Substitutions in a minibinder against the putative nitroreductase HY17_14995

Target, putative NADH dehydrogenase/NAD(P)H nitroreductase HY17_14995 from Alphaproteobacteria: MAHPVNDHALDVIFRDARSYNGWREEDVPEVLIRAVYDLAKLGPTSANNSPARFVFISSEESKARLVPLMSEGNREKTQKAPWTVIVAHDMEFHEKIPKLFPHAPEAKDWFHHIKEETAFRNGTLQGAYLMLAARSLGLDCGPMSGFDAAGVNKEFFESQDGEMKNWKANFICNIGHGDRTTIFDRSPRLAFDEACRIL

Starting minibinder, 83 residues: MFERLYRELRRLMDDDDDDDDDDDEFRRYFGVDPDDEDAFVARLQSFLDRGPQLLEFVLKVVAVDYFGRDFANEAEFDAWLRR

Predicted structure:
């Protein structure tokens, strides 16, 4: 029988976690990013279709390519973050389904008429698991939707040979050790009766 | 076991034809100078100080990435490092 996680884990992942806009100078080695992905990939998707594709950016060169494509208010925080991930989704995700769902490889064809919706929905879900995984491993996240999506796709995906040309940016997230002096009070949340119904 | 892990990683890197590329990869991977064993040990200790679970996740990733092995836990990996 599975037991609930302890209160410390809930504090780290939910109660005390914030979206960060500023970063401490403590570095984040690549092995920790690999550990984040290794945990995050266990999140569920429809028929294990796994459309998310993650482009982890840390080099000065790659940051210089990305930062001008961010909205004005997101440029400095993205420049300063030790890591930035472009969370993308693969418009040809179905091609990997025979490997990922071997007991029913015909699932490759199940999403034919809803590829865009499926890739977006499940890609967003995997991106949420990436943020939960990062938090679970002691990192902080700063997700952003303020960027030039067409520009990002052109710069990082459409210019590529092979599979990357079919990837589309979903959202972008900074990952690092957050500077708590740069966060504001938590914004309010809707009450249960405002967002939920029991039937 | 951190010192044993460092020695095994160095052995793998020293046996490869592309030593300079291995050094750059190690530096990116661990965030430390590959010739600085004390810095490597301190890096792994920093993961342990944040939590034994974090260190265990990191070690499992290292085991797959460098040694192609999937250990059930830290103790099994440590035993393998000892031979």
């Amino acid at each position: 029988m599975a037991h609930p996680v302890n209160d410390h884990a809930l504090d780290v992942i939910f109660r005390d976690a914030r979206s960060y806009n500023g970063w401490r100078e403590e570095d984040v080695p690549e092995v920790l990013i690999r550990a984040v992905y290794d945990l995050a990939k266990l999140g569920p998707t429809s028929a294990n279709n796994s459309p998310a594709r993650f482009v982890f950016i840390s080099s000065e060169e790659s940051k210089a390519r990305l930062v001008p494509l961010m909205s004005e208010g997101n440029r400095e925080k993205t420049q300063k973050a030790p890591w930035t991930v472009i969370v993308a989704h693969d418009m040809e995700f179905h091609e990997k389904i025979p490997k990922l769902f071997p007991h029913a490889p015909e699932a490759k064809d199940w999403f034919h008429h809803i590829k865009e919706e499926t890739a977006f929905r499940n890609g967003t879900l995997q991106g949420a698991y990436l943020m939960l995984a990062a938090r679970s491993l002691g990192l902080d996240c700063g997700p952003m939707s303020g960027f030039d999506a067409a520009g990002v796709n052109k710069e990082f995906f459409e210019s590529q040979d092979g599979e990357m040309k079919n990837w589309k940016a979903n959202f972008i997230c900074n990952i690092g050790h957050g500077d708590r002096t740069t966060i504001f009070d938590r914004s309010p949340r809707l009450a249960f009766d405002e967002a939920c119904r029991i039937l | 076991m951190f010192e044993r892990l460092y020695r095994e990683l160095r052995r793998l890197m020293d046996d490869d034809d592309d030593d300079d590329d291995d050094d750059d990869e190690f530096r990116r991977y661990f965030g430390v100078d590959p010739d600085d064993e004390d810095a490597f040990v301190a890096r792994l200790q920093s993961f342990l100080d944040r939590g034994p679970q974090l260190l265990e996740f990191v070690l499992k990733v290292v085991a797959v990435d460098y040694f192609g092995r999937d250990f059930a836990n830290e103790a099994e990996f440590d035993a393998w490092l000892r031979r």

The target site combined a hydrophobic patch (Pro29, Val31, Leu32, Ala35, Leu137) with charged residues (Asp27, Glu30, Arg34, Asp38, Lys41). The starting binder met it with helix 2 (Arg28, Tyr29), helix 3 (Arg43, Phe47) and helix 4 (Leu54, Phe57, Val58, Val61, Asp65). Each round modified the best design so far, the incumbent, and was compared with it. All structures and outcomes were computed, and none was confirmed by experiment.

Round 1. The predicted binding outlook for Y29M was neutral. Like tyrosine, methionine made backbone hydrogen bonds to target Glu30 and Val31 and lay against Val31 and Arg34. It also touched Glu30, and binder Phe30, Leu54 and Val61 gained hydrophobic contacts. The aromatic ring appeared dispensable, but the starting design remained the incumbent.

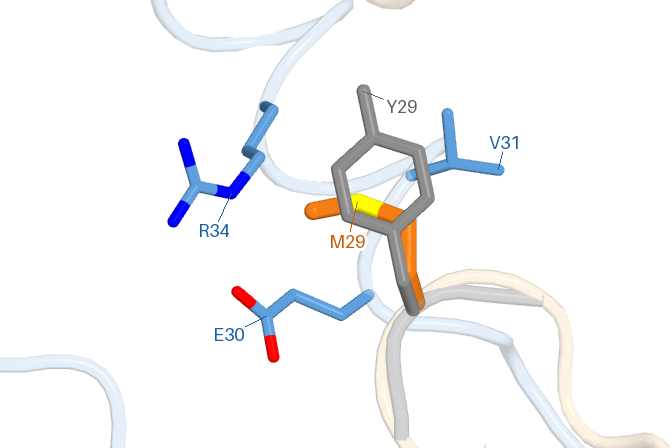
Y29M beside target Glu30, Val31 and Arg34, with the old side chain gray, the new one orange and target residues blue. Here and below, any dashes link polar atoms that lie close in one sampled model; the description keeps to bonds found in a majority of the models.

Round 2. Modeling suggested that R28K+R43P greatly loosened binding relative to the incumbent. Binder Arg28 had made a backbone hydrogen bond to target Glu30, while Arg43 paired with Asp27 and rested on Pro29. The variant could not be placed reliably and was dropped. Proline cannot form that salt bridge and may have disrupted helix 3, though its effect was not isolated.

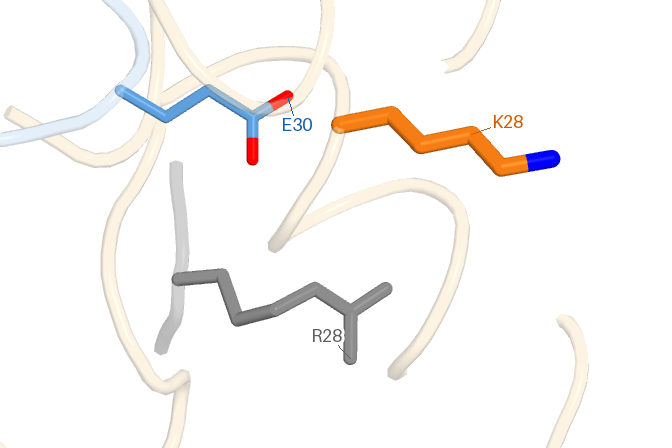
R28K near target Glu30, with the variant laid onto the earlier design's pose.

Round 3. In predicted binding, R27A+G31D was a large step backward, and the incumbent stayed. Binder Arg27 had no persistent target contact, and the loop residue Gly31 only grazed target Asp27 and Pro29. The variant's binding mode was uncertain. An aspartate might repel Asp27 or strain a loop shape that suits glycine, but losing Arg27 could also have mattered.

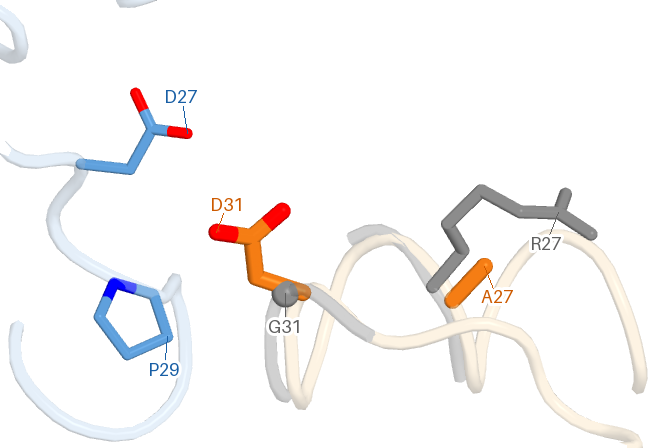
G31D and R27A, shown with target Asp27 and Pro29.

Round 4. G31I+R50Y+L54I had a strongly negative computed binding outlook and was not kept. Binder Leu54 had rested against target Leu137, whereas Gly31 only brushed Asp27 and Pro29, and Arg50 in helix 3 brushed His177. No dependable complex emerged, so the contacts could not show which substitution did the damage.

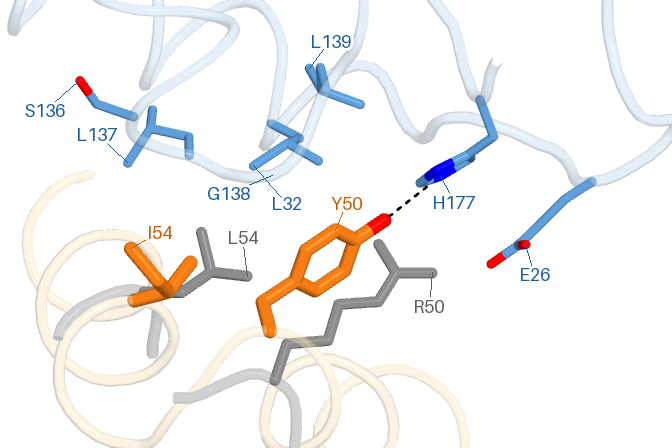
R50Y and L54I among target residues including Leu32, Leu137, Gly138 and His177.

Round 5. The modeled complex suggested that Y29A weakened binding, so tyrosine stayed. Alanine kept the backbone hydrogen bond to target Val31 but lost the one to Glu30, along with the packing against Val31 and Arg34. Since methionine had been tolerated, binder position 29 seemed to need a side chain long enough to cover that surface.

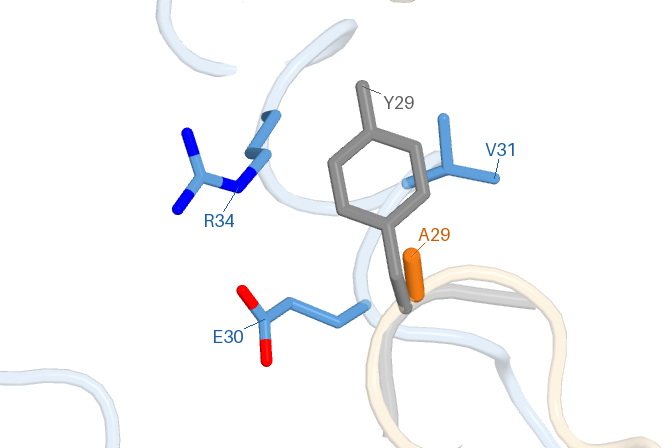
Y29A with target Glu30, Val31 and Arg34.

Round 6. For predicted binding, D24A+D65E was a step back from the incumbent and was discarded. Binder position 24 in helix 2 had no lasting target contact in either form, and Glu65 preserved the salt bridge to target Arg34. Binder Tyr29 traded its backbone hydrogen bond with Glu30 for a hydrogen bond to Arg34. The longer acid may have shifted the local fit, although the contacts did not clearly explain the loss.

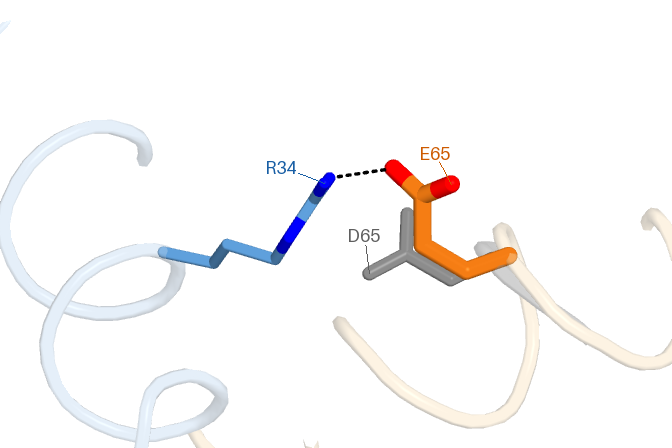
D65E beside target Arg34.

Round 7. The modeled binding outlook for R43L+F57T+V61R was negative, leaving the incumbent in place. Binder Leu43 gave up the salt bridge to target Asp27 and the packing on Pro29. Thr57 only skimmed Ala35 and Leu137, where phenylalanine had covered Leu39 and Leu137. Arg61, replacing a valine seated on Ala35, paired with target Asp38 but approached the like charges of Arg34 and Lys41. These costs plausibly outweighed the new salt bridge.

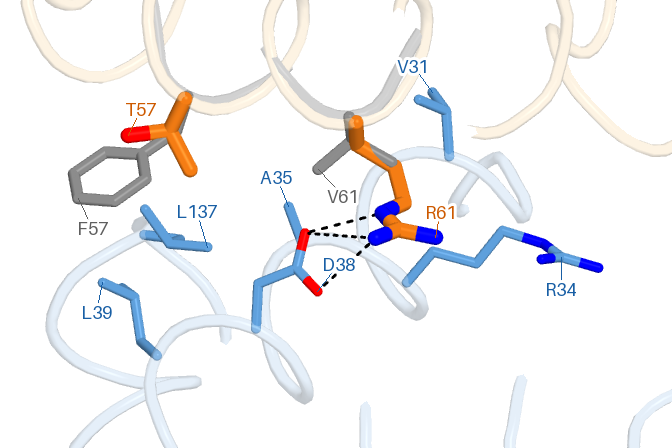
V61R and F57T with target Val31, Arg34, Ala35, Asp38, Leu39 and Leu137.

Round 8. The modeled complex suggested that R28H+L54V left binding about unchanged. Binder His28 kept the backbone bond to target Glu30, added another hydrogen bond to it, and leaned on Glu30 and Trp83. Val54 still reached target Leu137, as leucine had. The added contacts brought no net gain, and the pair was not adopted.

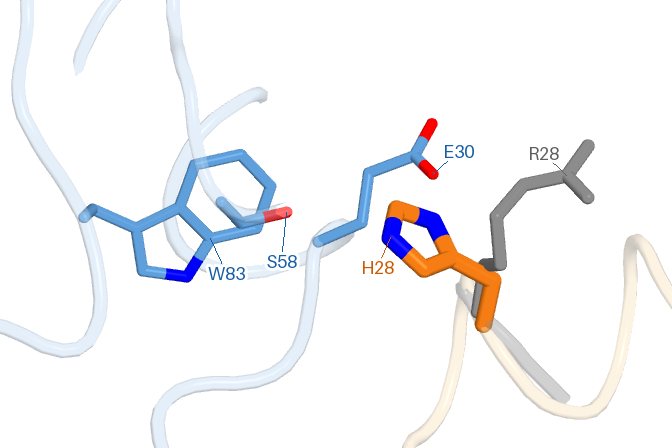
R28H with target Glu30, Ser58 and Trp83.

Round 9. In terms of predicted binding, V64R was an improvement over the incumbent. Binder Val64 in helix 4 had made no stable target contact, whereas the longer arginine formed a salt bridge with target Asp38 despite nearby Arg34 and Lys41. Binder Val61 also gained packing against Val31. Position 64 probably offered a route to Asp38 that sacrificed no existing contact. This variant became the incumbent.

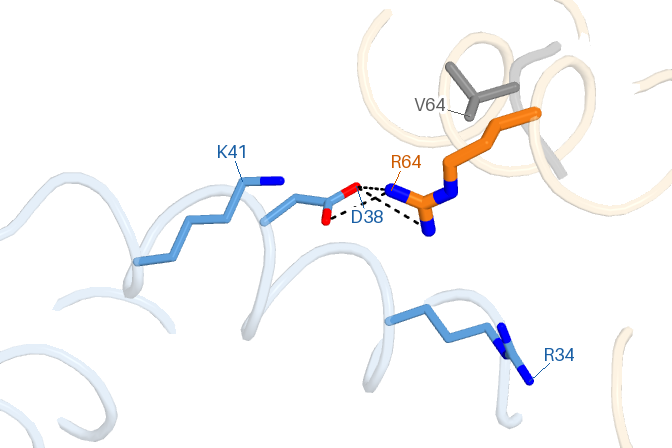
V64R with target Arg34, Asp38 and Lys41.

Round 10. The expected binding outlook for D65L was negative. Leucine still touched target Arg34 but could not reproduce aspartate's salt bridge, and binder Arg28 now sat close to that same positive charge. Binder Phe47 also lost contact with Leu32. Arg34 appeared to prefer an acidic partner here, and Asp65 was retained.

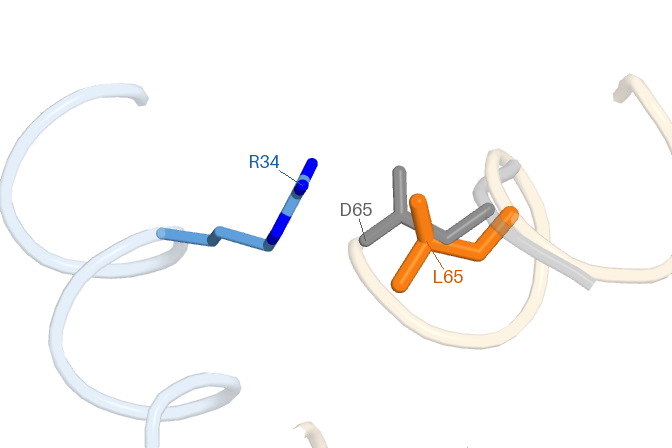
D65L beside target Arg34.

Round 11. Modeling suggested that D19L+F57A tightened binding, and both substitutions were carried forward. Binder position 19 in helix 2 made no sustained target contact before or after. Phe57 had lain against target Leu39, while Ala57 only grazed Ala35 and Leu137. Binder Val61 exchanged packing on Val31 for Asp38, and Arg64 no longer crowded Arg34. Removing the ring may have let helix 4 settle differently, but neither substitution was tested alone.

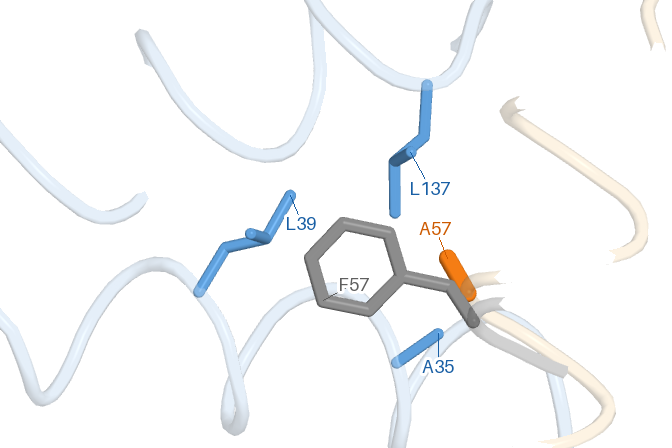
F57A with target Ala35, Leu39 and Leu137.

Round 12. In computed binding, R43M+L54W+V62K fell far behind the incumbent and was dropped. Binder Arg43 had engaged target Asp27 and Pro29, Leu54 had met Leu137, and Val62 in helix 4 had lightly touched Val31. The variant had no trustworthy placement. A lost salt bridge, an oversized tryptophan and a charge beside the hydrophobic patch were all possible causes.

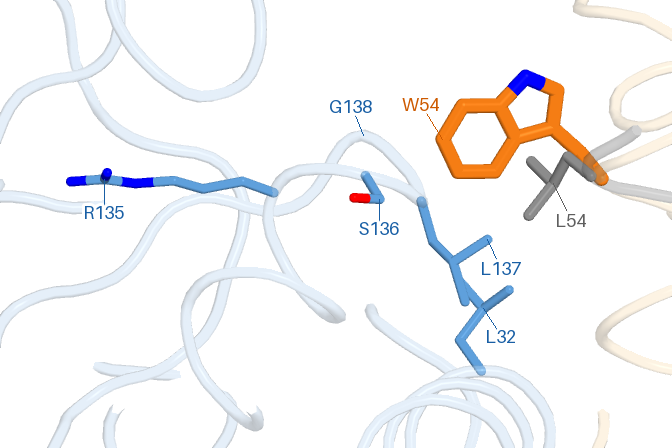
L54W near target Leu32, Leu137 and Gly138, with the variant laid onto the earlier design's pose.

Round 13. Y29W+V61K+R64L had a sharply negative predicted binding outlook, and the incumbent held. Binder Trp29 still covered target Val31 and Arg34 but lost the backbone bond to Glu30. Leu64 let go of Asp38, and Lys61 took over that salt bridge while giving up valine's contact with Ala35. As in round 7, a long cation at position 61 seemed a poor exchange for valine, though other substitutions confounded both results.

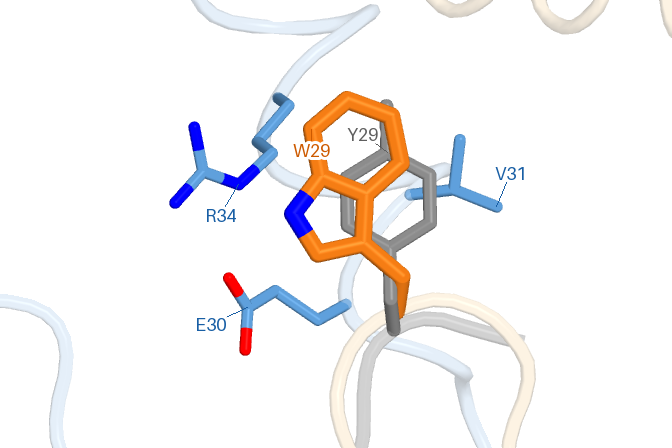
Y29W with target Glu30, Val31 and Arg34.

Round 14. The modeled complex suggested that D21A+E25R+Y29M strengthened binding, making this the new incumbent. Binder positions 21 and 25 in helix 2 remained without steady target contacts. Met29 nestled against target Glu30, Val31 and Arg34, keeping the backbone bond to Val31 but not to Glu30. Binder Arg28 gained a salt bridge to Glu30, and Phe30 and Val61 closed onto Val31. Because Y29M alone had been neutral earlier, the gain may have depended on the less acidic helix 2 or on substitutions adopted since.

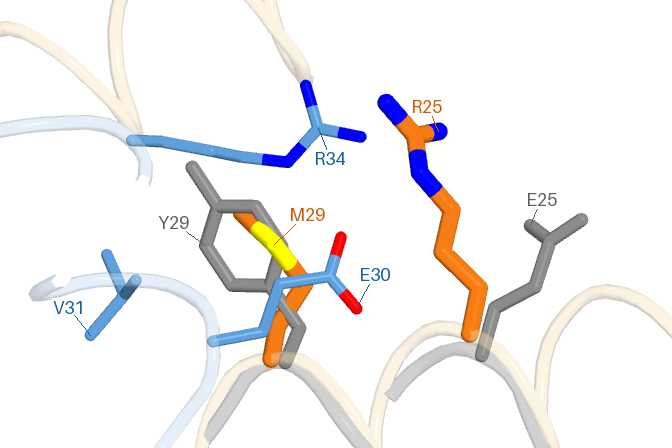
Y29M and E25R, shown with target Glu30, Val31 and Arg34.

Round 15. For predicted binding, R28W+R64K was a setback and was not retained. Binder Trp28 kept the backbone bond to target Glu30 and reached Ser58 and Trp83, but the Glu30 salt bridge disappeared, as did Met29's packing there. Lys64 paired with target Asp38 as arginine had. The weaker hold on Glu30 was the likelier cause, although lysine could have contributed.

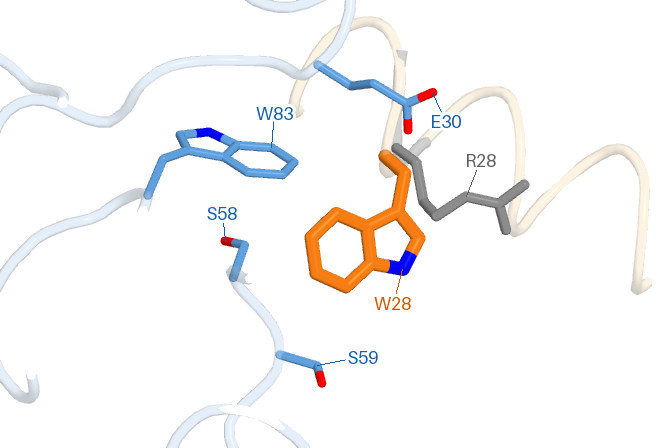
R28W with target Glu30, Ser58, Ser59 and Trp83.

Round 16. The computed binding outlook for M29L+R50F was strongly negative, so the incumbent stood. Binder Leu29 kept methionine's contacts with target Glu30 and Val31 but missed Arg34. Binder Arg50 had by now formed a hydrogen bond to the backbone of target Gly138, which a phenyl ring cannot make, and Phe50 merely brushed Glu26. Either loss could have contributed to the decline.

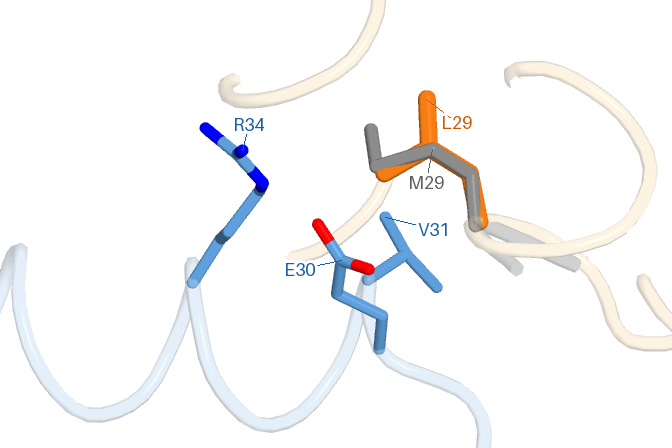
M29L with target Glu30, Val31 and Arg34.

The best design came from round 14, carried D19L+D21A+E25R+Y29M+F57A+V64R, and was predicted to bind far better than the start, with a confidently modeled interface.

Final sequence: MFERLYRELRRLMDDDDDLDADDDRFRRMFGVDPDDEDAFVARLQSFLDRGPQLLEAVLKVVARDYFGRDFANEAEFDAWLRR

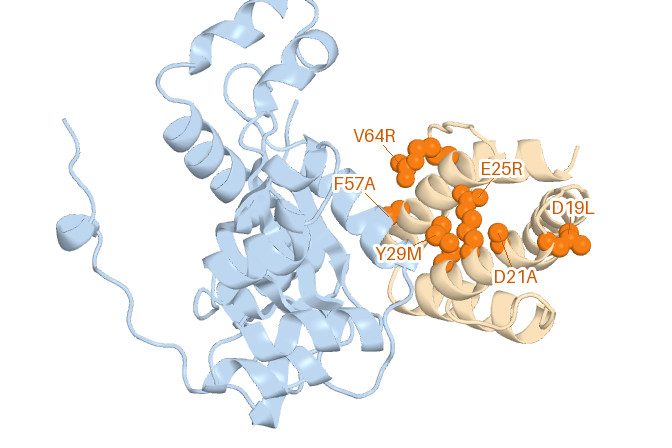
The whole final complex, with the target pale blue, the binder pale orange and side chains that differ from the start as orange spheres.

The predictions favored a hydrophobic center in which binder Met29, Phe30, Phe47, Leu54, Val58 and Val61 covered target Val31 and the surrounding Pro29, Leu32, Ala35 and Leu137. Position 29 did best with methionine or tyrosine reaching across to target Arg34, position 61 with compact valine, and position 54 with leucine or perhaps valine. Position 57 needed no aromatic ring.

Around that center they favored complementary charges: binder Arg28 with target Glu30, Arg43 with Asp27, Arg64 with Asp38 and Asp65 with Arg34, plus a hydrogen bond from binder Arg50 to the Gly138 backbone. The clearest changes to avoid were truncating position 29 and replacing Asp65 with a nonpolar residue. On the weaker evidence of combined substitutions, the predictions also disfavored removing Arg43, Arg50 or Arg64, replacing Gly31, and putting tryptophan at 54 or positive charge at 61 or 62.